# Editing a minibinder against an Xre/MbcA/ParS-like antitoxin domain

The target is an antitoxin Xre/MbcA/ParS-like toxin-binding domain-containing protein from Pseudomonadota.

Target sequence: MATTIGLFDSVPKDAFQFGYGTDFDARKVSEALRLKKEDVSHLASVSVKSVRYDDAIPEQVRERLAEIANTMNLVAATFDGDVAKAATWFLTRNPLLGDVAPRDMIRLGRYERLRRFIINAMREREPQRYAA

Starting binder: MSAEERRSFEKKVALGQNRYIALRLRGGASEEEEEVAEKILKVAMKLIRILRRTKNREPSEEELREMRRLAKELERLMKELEELERQ

A model of the two together, with the target as the first chain:
Amino acid sequence: MATTIGLFDSVPKDAFQFGYGTDFDARKVSEALRLKKEDVSHLASVSVKSVRYDDAIPEQVRERLAEIANTMNLVAATFDGDVAKAATWFLTRNPLLGDVAPRDMIRLGRYERLRRFIINAMREREPQRYAA
Amino acid sequence: MSAEERRSFEKKVALGQNRYIALRLRGGASEEEEEVAEKILKVAMKLIRILRRTKNREPSEEELREMRRLAKELERLMKELEELERQ
């Protein structure tokens, strides 16, 4: 895990109540971010017809949504578990993400950029990239 | 209220939330830094609540004055946090 030491040495508390392991409810993640099946198809690199959230969920879908769930709970932890504040952040256009909401970064297949943005503690400036 | 001004307020809200999250993720903030960051978050959440309430209508004069007041206060608090971090 390429993260800052000491941020969270363990799995974040499940403030959003998505569940863990066999109790993981992938549908709840999709609903919290208002993702359509087409969006999930894109972010998990599966056909839209194979997107499902029951016991037959494709592993790629489950794995990707579980990663997203952990990131959402990490942000909620910064708000002392206040999921409404965390949801607001995910749904609000963010100038440091090119005026795109974190939810839309995920929908558009840019989840890794969003993860890096969060892991780097939202540093907006890198010398070469911000010269304008 | 112009679309440009609304976007400016939305931008300030997002920047305020970003600053609060970043401070909490890094850890090690002083009591003073945490206090200012908490104020930043409170002001940002008040501002976004009004922005949402007025999304599909013109804000009243009172609402517009409050949004401008909150945006100015948010900017001041963000500068205050920056100053504290330089110590």

All structures and outcomes here are computed predictions, not measurements.

## N18D/R26H

In binder helix 1, N18 hydrogen-bonds to target W89 and N94 and touches L96, while R26 bonds to the target's A121 backbone. Would you regret ordering N18D/R26H?

No, predicted binding improves, and this becomes the template, the best design so far. D18 keeps both hydrogen bonds, perhaps accepting them more strongly as a carboxylate, and touches target F117. H26 meets target T4. This trial alone cannot divide the credit.

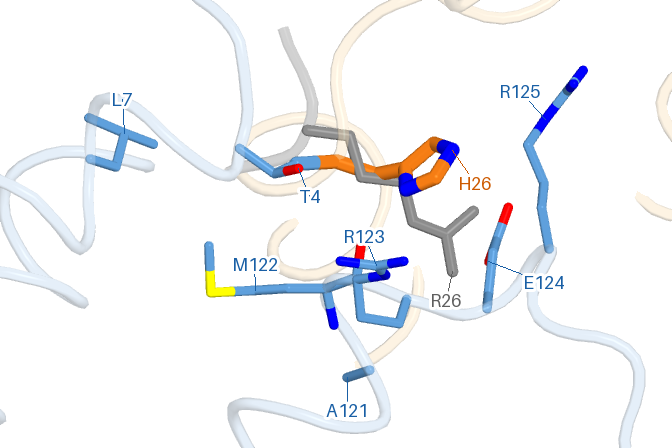
R26H near target T4 and A121, with the old side chain gray, the new one orange and target residues blue. Only one of the repeated predictions is pictured each time, with dashes for its possible hydrogen bonds; the discussion ignores those that don't recur across predictions.

## H26R

Binder H26 touches target T4. How does restoring arginine change binding?

It boosts predicted binding, and the template is updated. R26 lies against target R123 and E124, where its length and charge may help. Only N18D now differs from the start, so it evidently accounts for the earlier gain.

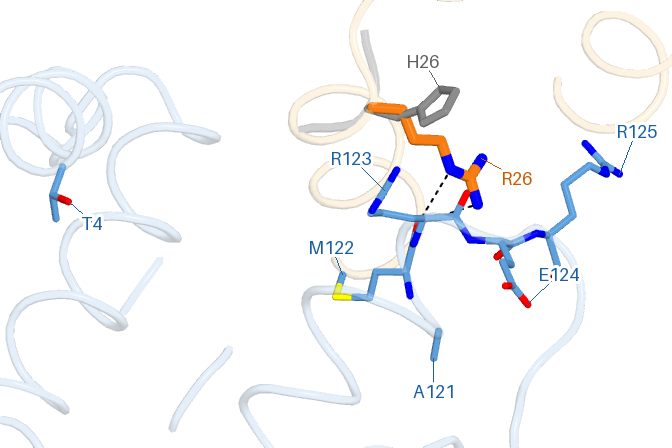
H26R near target T4, R123 and E124.

## A22F

Binder A22, in helix 1, touches target M122. Where does A22F rank against the template?

Below it in predicted binding. F22 reaches target L96, F117 and A121, but the ring probably takes more room than this spot comfortably allows.

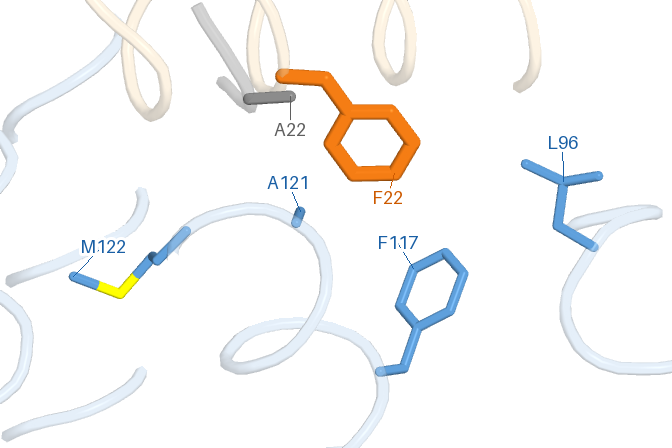
A22F among target L96, F117, A121 and M122.

## K11A/Q17M/E82D

Binder K11 touches target P95. Binder Q17 contacts target F79 and W89 and bonds to the K85 and W89 backbone. E82, in binder helix 3, has no lasting contact. Should these edits go into affinity maturation?

Yes, they seem to boost predicted binding, and all three join the template. A11 still meets target P95, M17 nestles against target F79, T88 and W89, and D82 stays away. Methionine plausibly suits this aromatic patch, though no edit is tested alone.

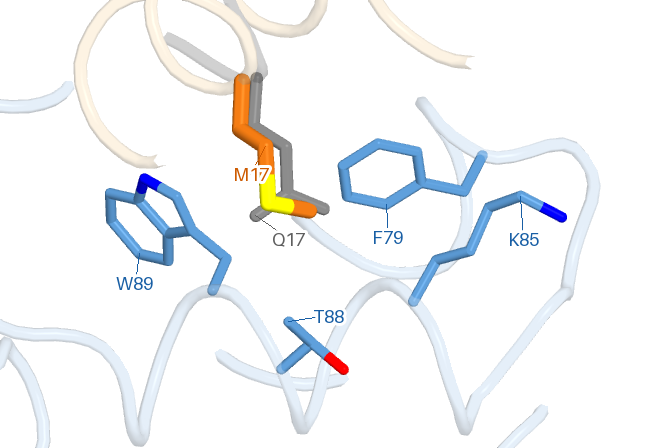
Q17M beside target F79, K85, T88 and W89.

## L41F/R52S/E85V

In binder helix 2, L41 rests on target F79 and K85, and R52 grazes target T88. In binder helix 3, E85 brushes target R125. Are these edits beneficial, detrimental or neutral?

Strongly detrimental, by prediction. F41 keeps the same partners, S52 has none, and V85 touches target R125. Binder M17 loses target F79, hinting that the larger F41 disturbs their shared patch.

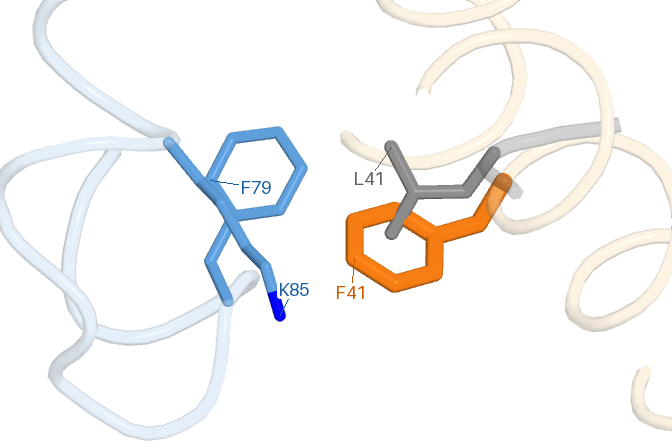
L41F against target F79 and K85.

## L15I/L25M/R26Y

Binder L15 touches target P95, L96 and Y130, and binder L25 touches target L74, T78 and M122. Binder R26 now lies against the similarly charged target R125. Would you regret ordering this variant?

Not really: predicted binding is about unchanged, and the template stays. I15 keeps only target P95, while M25 meets target L7, T78 and I118. Y26 touches target L7, A121 and R123 and bonds to the I118 and I119 backbone. Gains and losses may cancel.

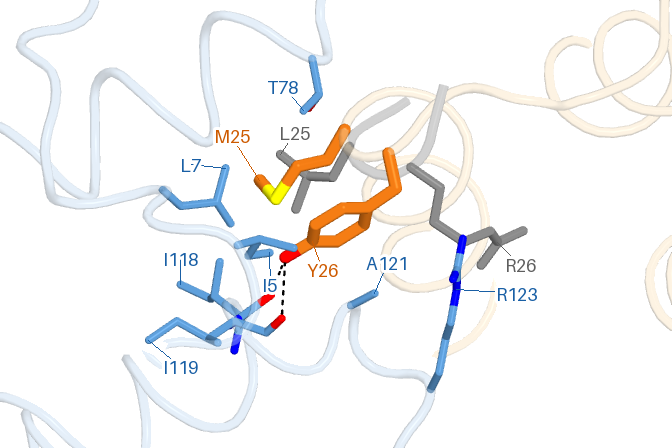
R26Y and L25M near target L7, T78, I118, I119, A121 and R123.

## A14S/E33R/R52N

Binder A14 sits against target N94, while binder E33 and R52 skim target R125 and T88, respectively. What do these edits do to binding?

They leave predicted binding roughly as is. S14, still small, keeps target N94 and adds a hydrogen bond to the R93 backbone. R33 and N52 make no lasting contact, and the light touches they replace probably matter little.

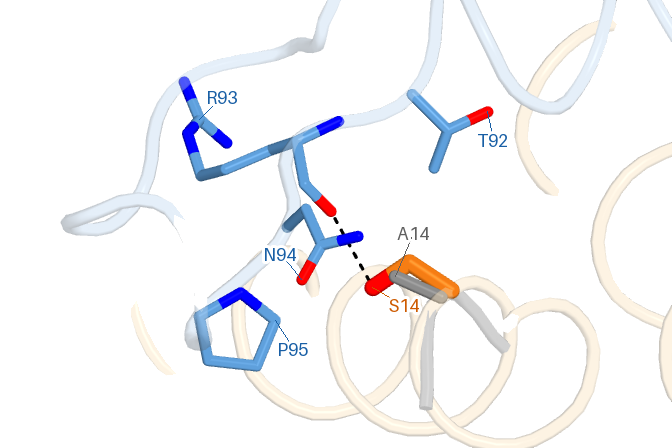
A14S beside target R93 and N94.

## M17G/R52E

Binder M17 lies against target F79, T88 and W89, and binder R52 grazes target T88. How does M17G/R52E rank?

Far below the template in predicted binding, with no reliable placement on the target. Glycine removes a central side chain and tends to destabilize helices, making it the likelier culprit, though the charge reversal may contribute.

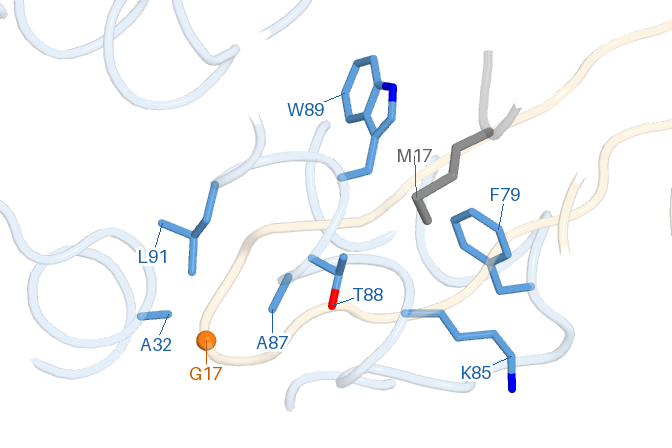
M17G laid onto the template's pose, near target F79, T88 and W89.

## A14Y/R24F/E85A

Binder A14 touches target N94, and binder E85 brushes target R125. Binder R24 contacts target T78, bonds to its backbone and forms a salt bridge with D80. Do these edits belong in affinity maturation?

No, they seem to undermine predicted binding severely, leaving the binder's placement uncertain. Tyrosine may crowd the target's loop, and phenylalanine cannot supply arginine's polar bonds.

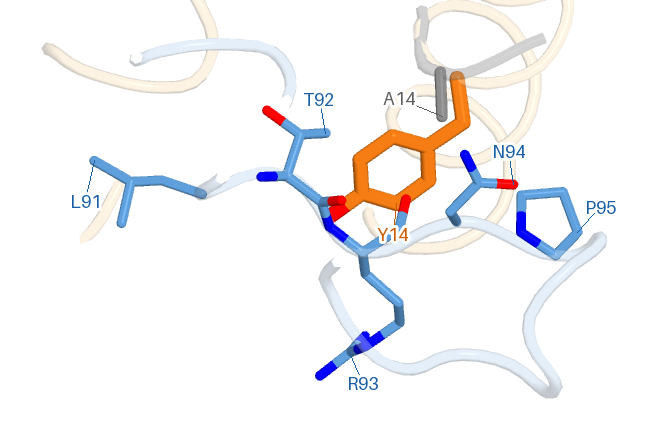
A14Y laid onto the template's pose, near target R93, N94 and P95.

## I21Y/M45E/I48S

Binder I21 meets target F79 and W89. From binder helix 2, M45 touches target K85 and T88, and I48 touches T88. Which label fits: beneficial, detrimental or neutral?

Detrimental: predicted binding falls sharply, and no dependable complex emerges. Tyrosine may overfill the aromatic patch, while the two polar replacements likely weaken the hydrophobic support from helix 2.

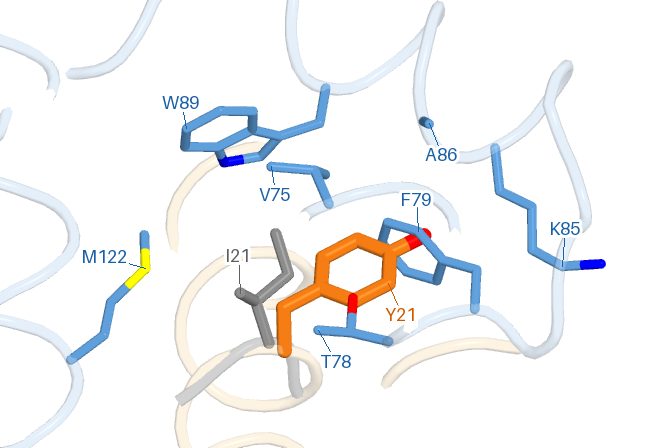
I21Y laid onto the template's pose, near target T78, F79 and W89.

## E10D/A22L/E85D

Binder E10 forms a salt bridge with target R93. Binder A22 now has no lasting contact, and binder E85 brushes target R125. Would you regret ordering these edits?

Probably, as predicted binding gets worse. The shorter D10 loses the bridge and only grazes target T92 and R93, while D85 loses touch. L22 reaches target F117 and A121, as F22 did. Either the lost bridge or the added bulk could be responsible.

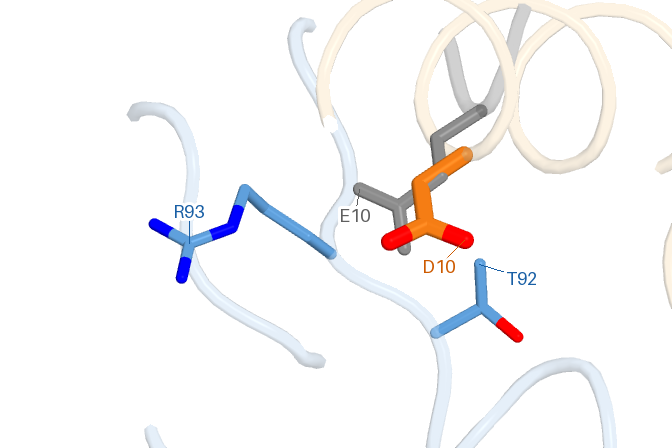
E10D beside target T92 and R93.

## L15M/Y20R

Binder L15 contacts target P95, L96 and Y130, and binder Y20 leans on target F79. How does L15M/Y20R affect binding?

It erodes predicted binding badly, and the model cannot place the binder with confidence. Since position 15 tolerates isoleucine in another combination, suspicion falls on trading the aromatic Y20 for a charged residue.

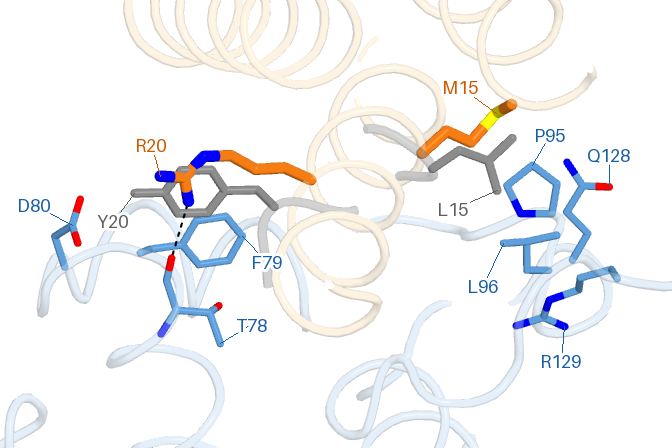
L15M and Y20R near target F79, D80, P95 and L96.

## A14F/L25G/I48Q

Binder A14 touches target N94, binder L25 meets target L74, T78 and M122, and binder I48 rests on target T88. Where does this variant rank?

Far below the template in predicted binding, without a trustworthy docked position. A ring at 14 may again crowd the loop, but glycine at 25 and glutamine at 48 also give up hydrophobic side chains, so the cause is unresolved.

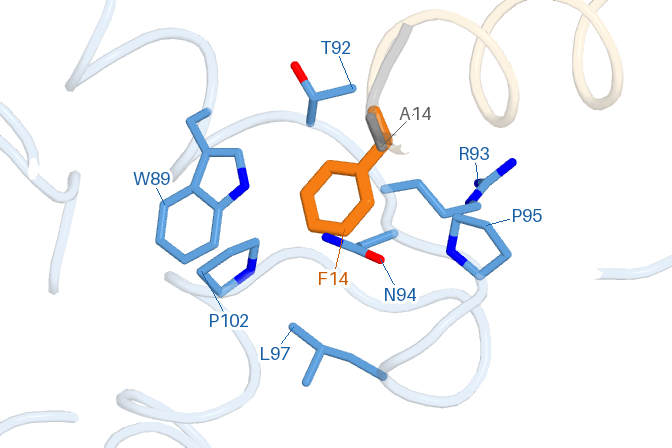
A14F laid onto the template's pose, near target R93, N94 and P95.

## A11P

Binder A11 touches target P95. Should A11P go into affinity maturation?

It is optional, since predicted binding seems unaffected, and the template keeps alanine. P11 still meets target P95, and binder E10 gains a bond to the target's R93 backbone. Proline often disrupts helices, but the model tolerates it here.

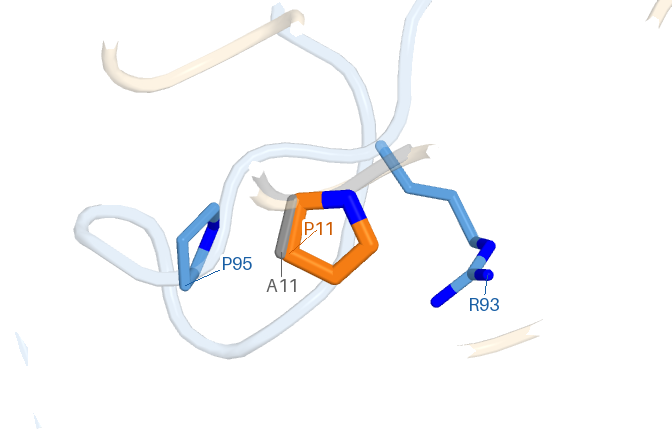
A11P near target R93 and P95.

## R7E

Binder R7, early in helix 1, lies against target R93, another positive residue. Is R7E beneficial, detrimental or neutral?

Neutral, as predicted, so it is not kept. E7 touches target R93 without forming a salt bridge, and binder R19 comes near the positive target R125. Water may screen the charges at this edge.

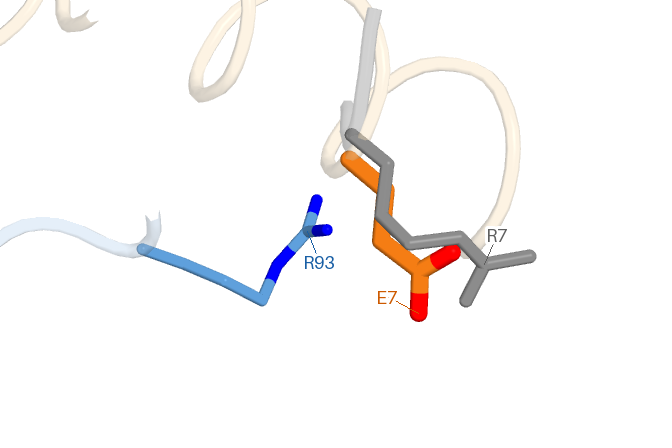
R7E beside target R93.

## A11W

Binder A11 contacts only target P95. Would you regret ordering A11W?

Not really: predicted binding is about the same, and the template stands. W11 keeps target P95 and adds contact and a hydrogen bond with target D99. The position seems open enough to accept bulk without rewarding it.

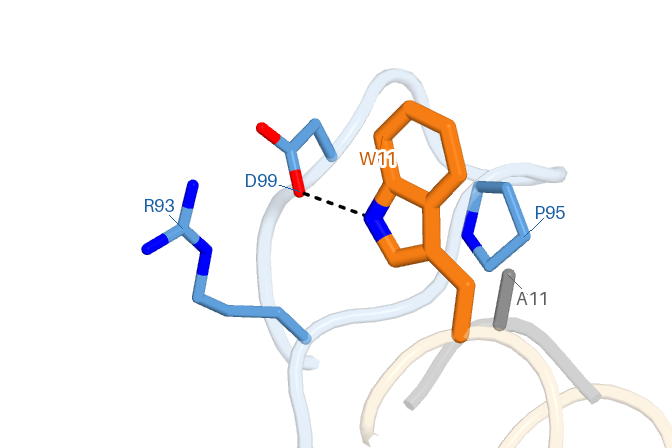
A11W near target P95 and D99.

## D18T/A22V

Binder D18 hydrogen-bonds to target W89 and N94 and touches F117, while binder A22 has no lasting contact. What does D18T/A22V do to binding?

It leaves predicted binding about level, so neither edit is kept. T18 preserves both bonds and the target F117 contact, adding L96, and V22 touches target A121. A negative charge at 18 therefore appears dispensable, at least alongside valine.

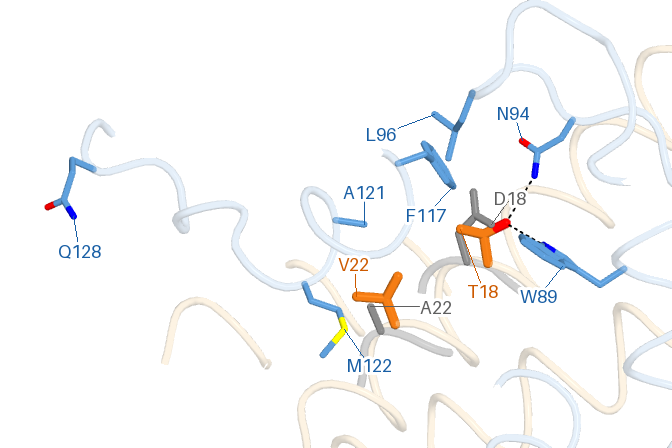
D18T and A22V near target W89, N94, L96, F117 and A121.

## What this target wants

The best design carries K11A/Q17M/N18D/E82D, and its predicted binding is far better than the start's.

Final binder: MSAEERRSFEAKVALGMDRYIALRLRGGASEEEEEVAEKILKVAMKLIRILRRTKNREPSEEELREMRRLAKELERLMKELDELERQ

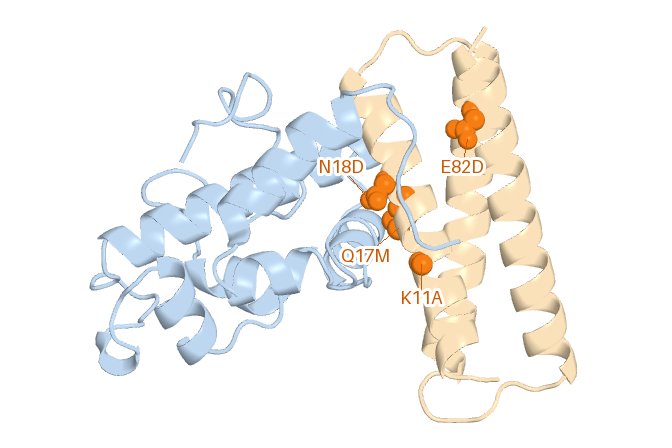
The final complex, with the target pale blue, the binder pale orange and side chains that differ from the start as orange spheres.

The predictions favor an interface carried by binder helix 1. Its M17, Y20 and I21 give hydrophobic cover to the target's F79 and W89 patch, flanked by binder L15 and L25 and supported by L41, M45 and I48 from helix 2. Binder position 18 suits a short hydrogen-bonding side chain facing target W89 and N94, with aspartate preferred to asparagine. The favored design also keeps salt bridges from binder E10 to target R93 and from binder R24 to target D80, and arginine outranks histidine at binder position 26.

The predictions favor small residues at binder positions 14 and 22, while 7 and 11 are permissive. They discourage large side chains at 14 and 22, new rings at 21 and 41, glycine at 17 or 25, and polar replacements at 20, 45 and 48. Apart from A22F, these warnings rest on combined edits, so individual blame remains an inference.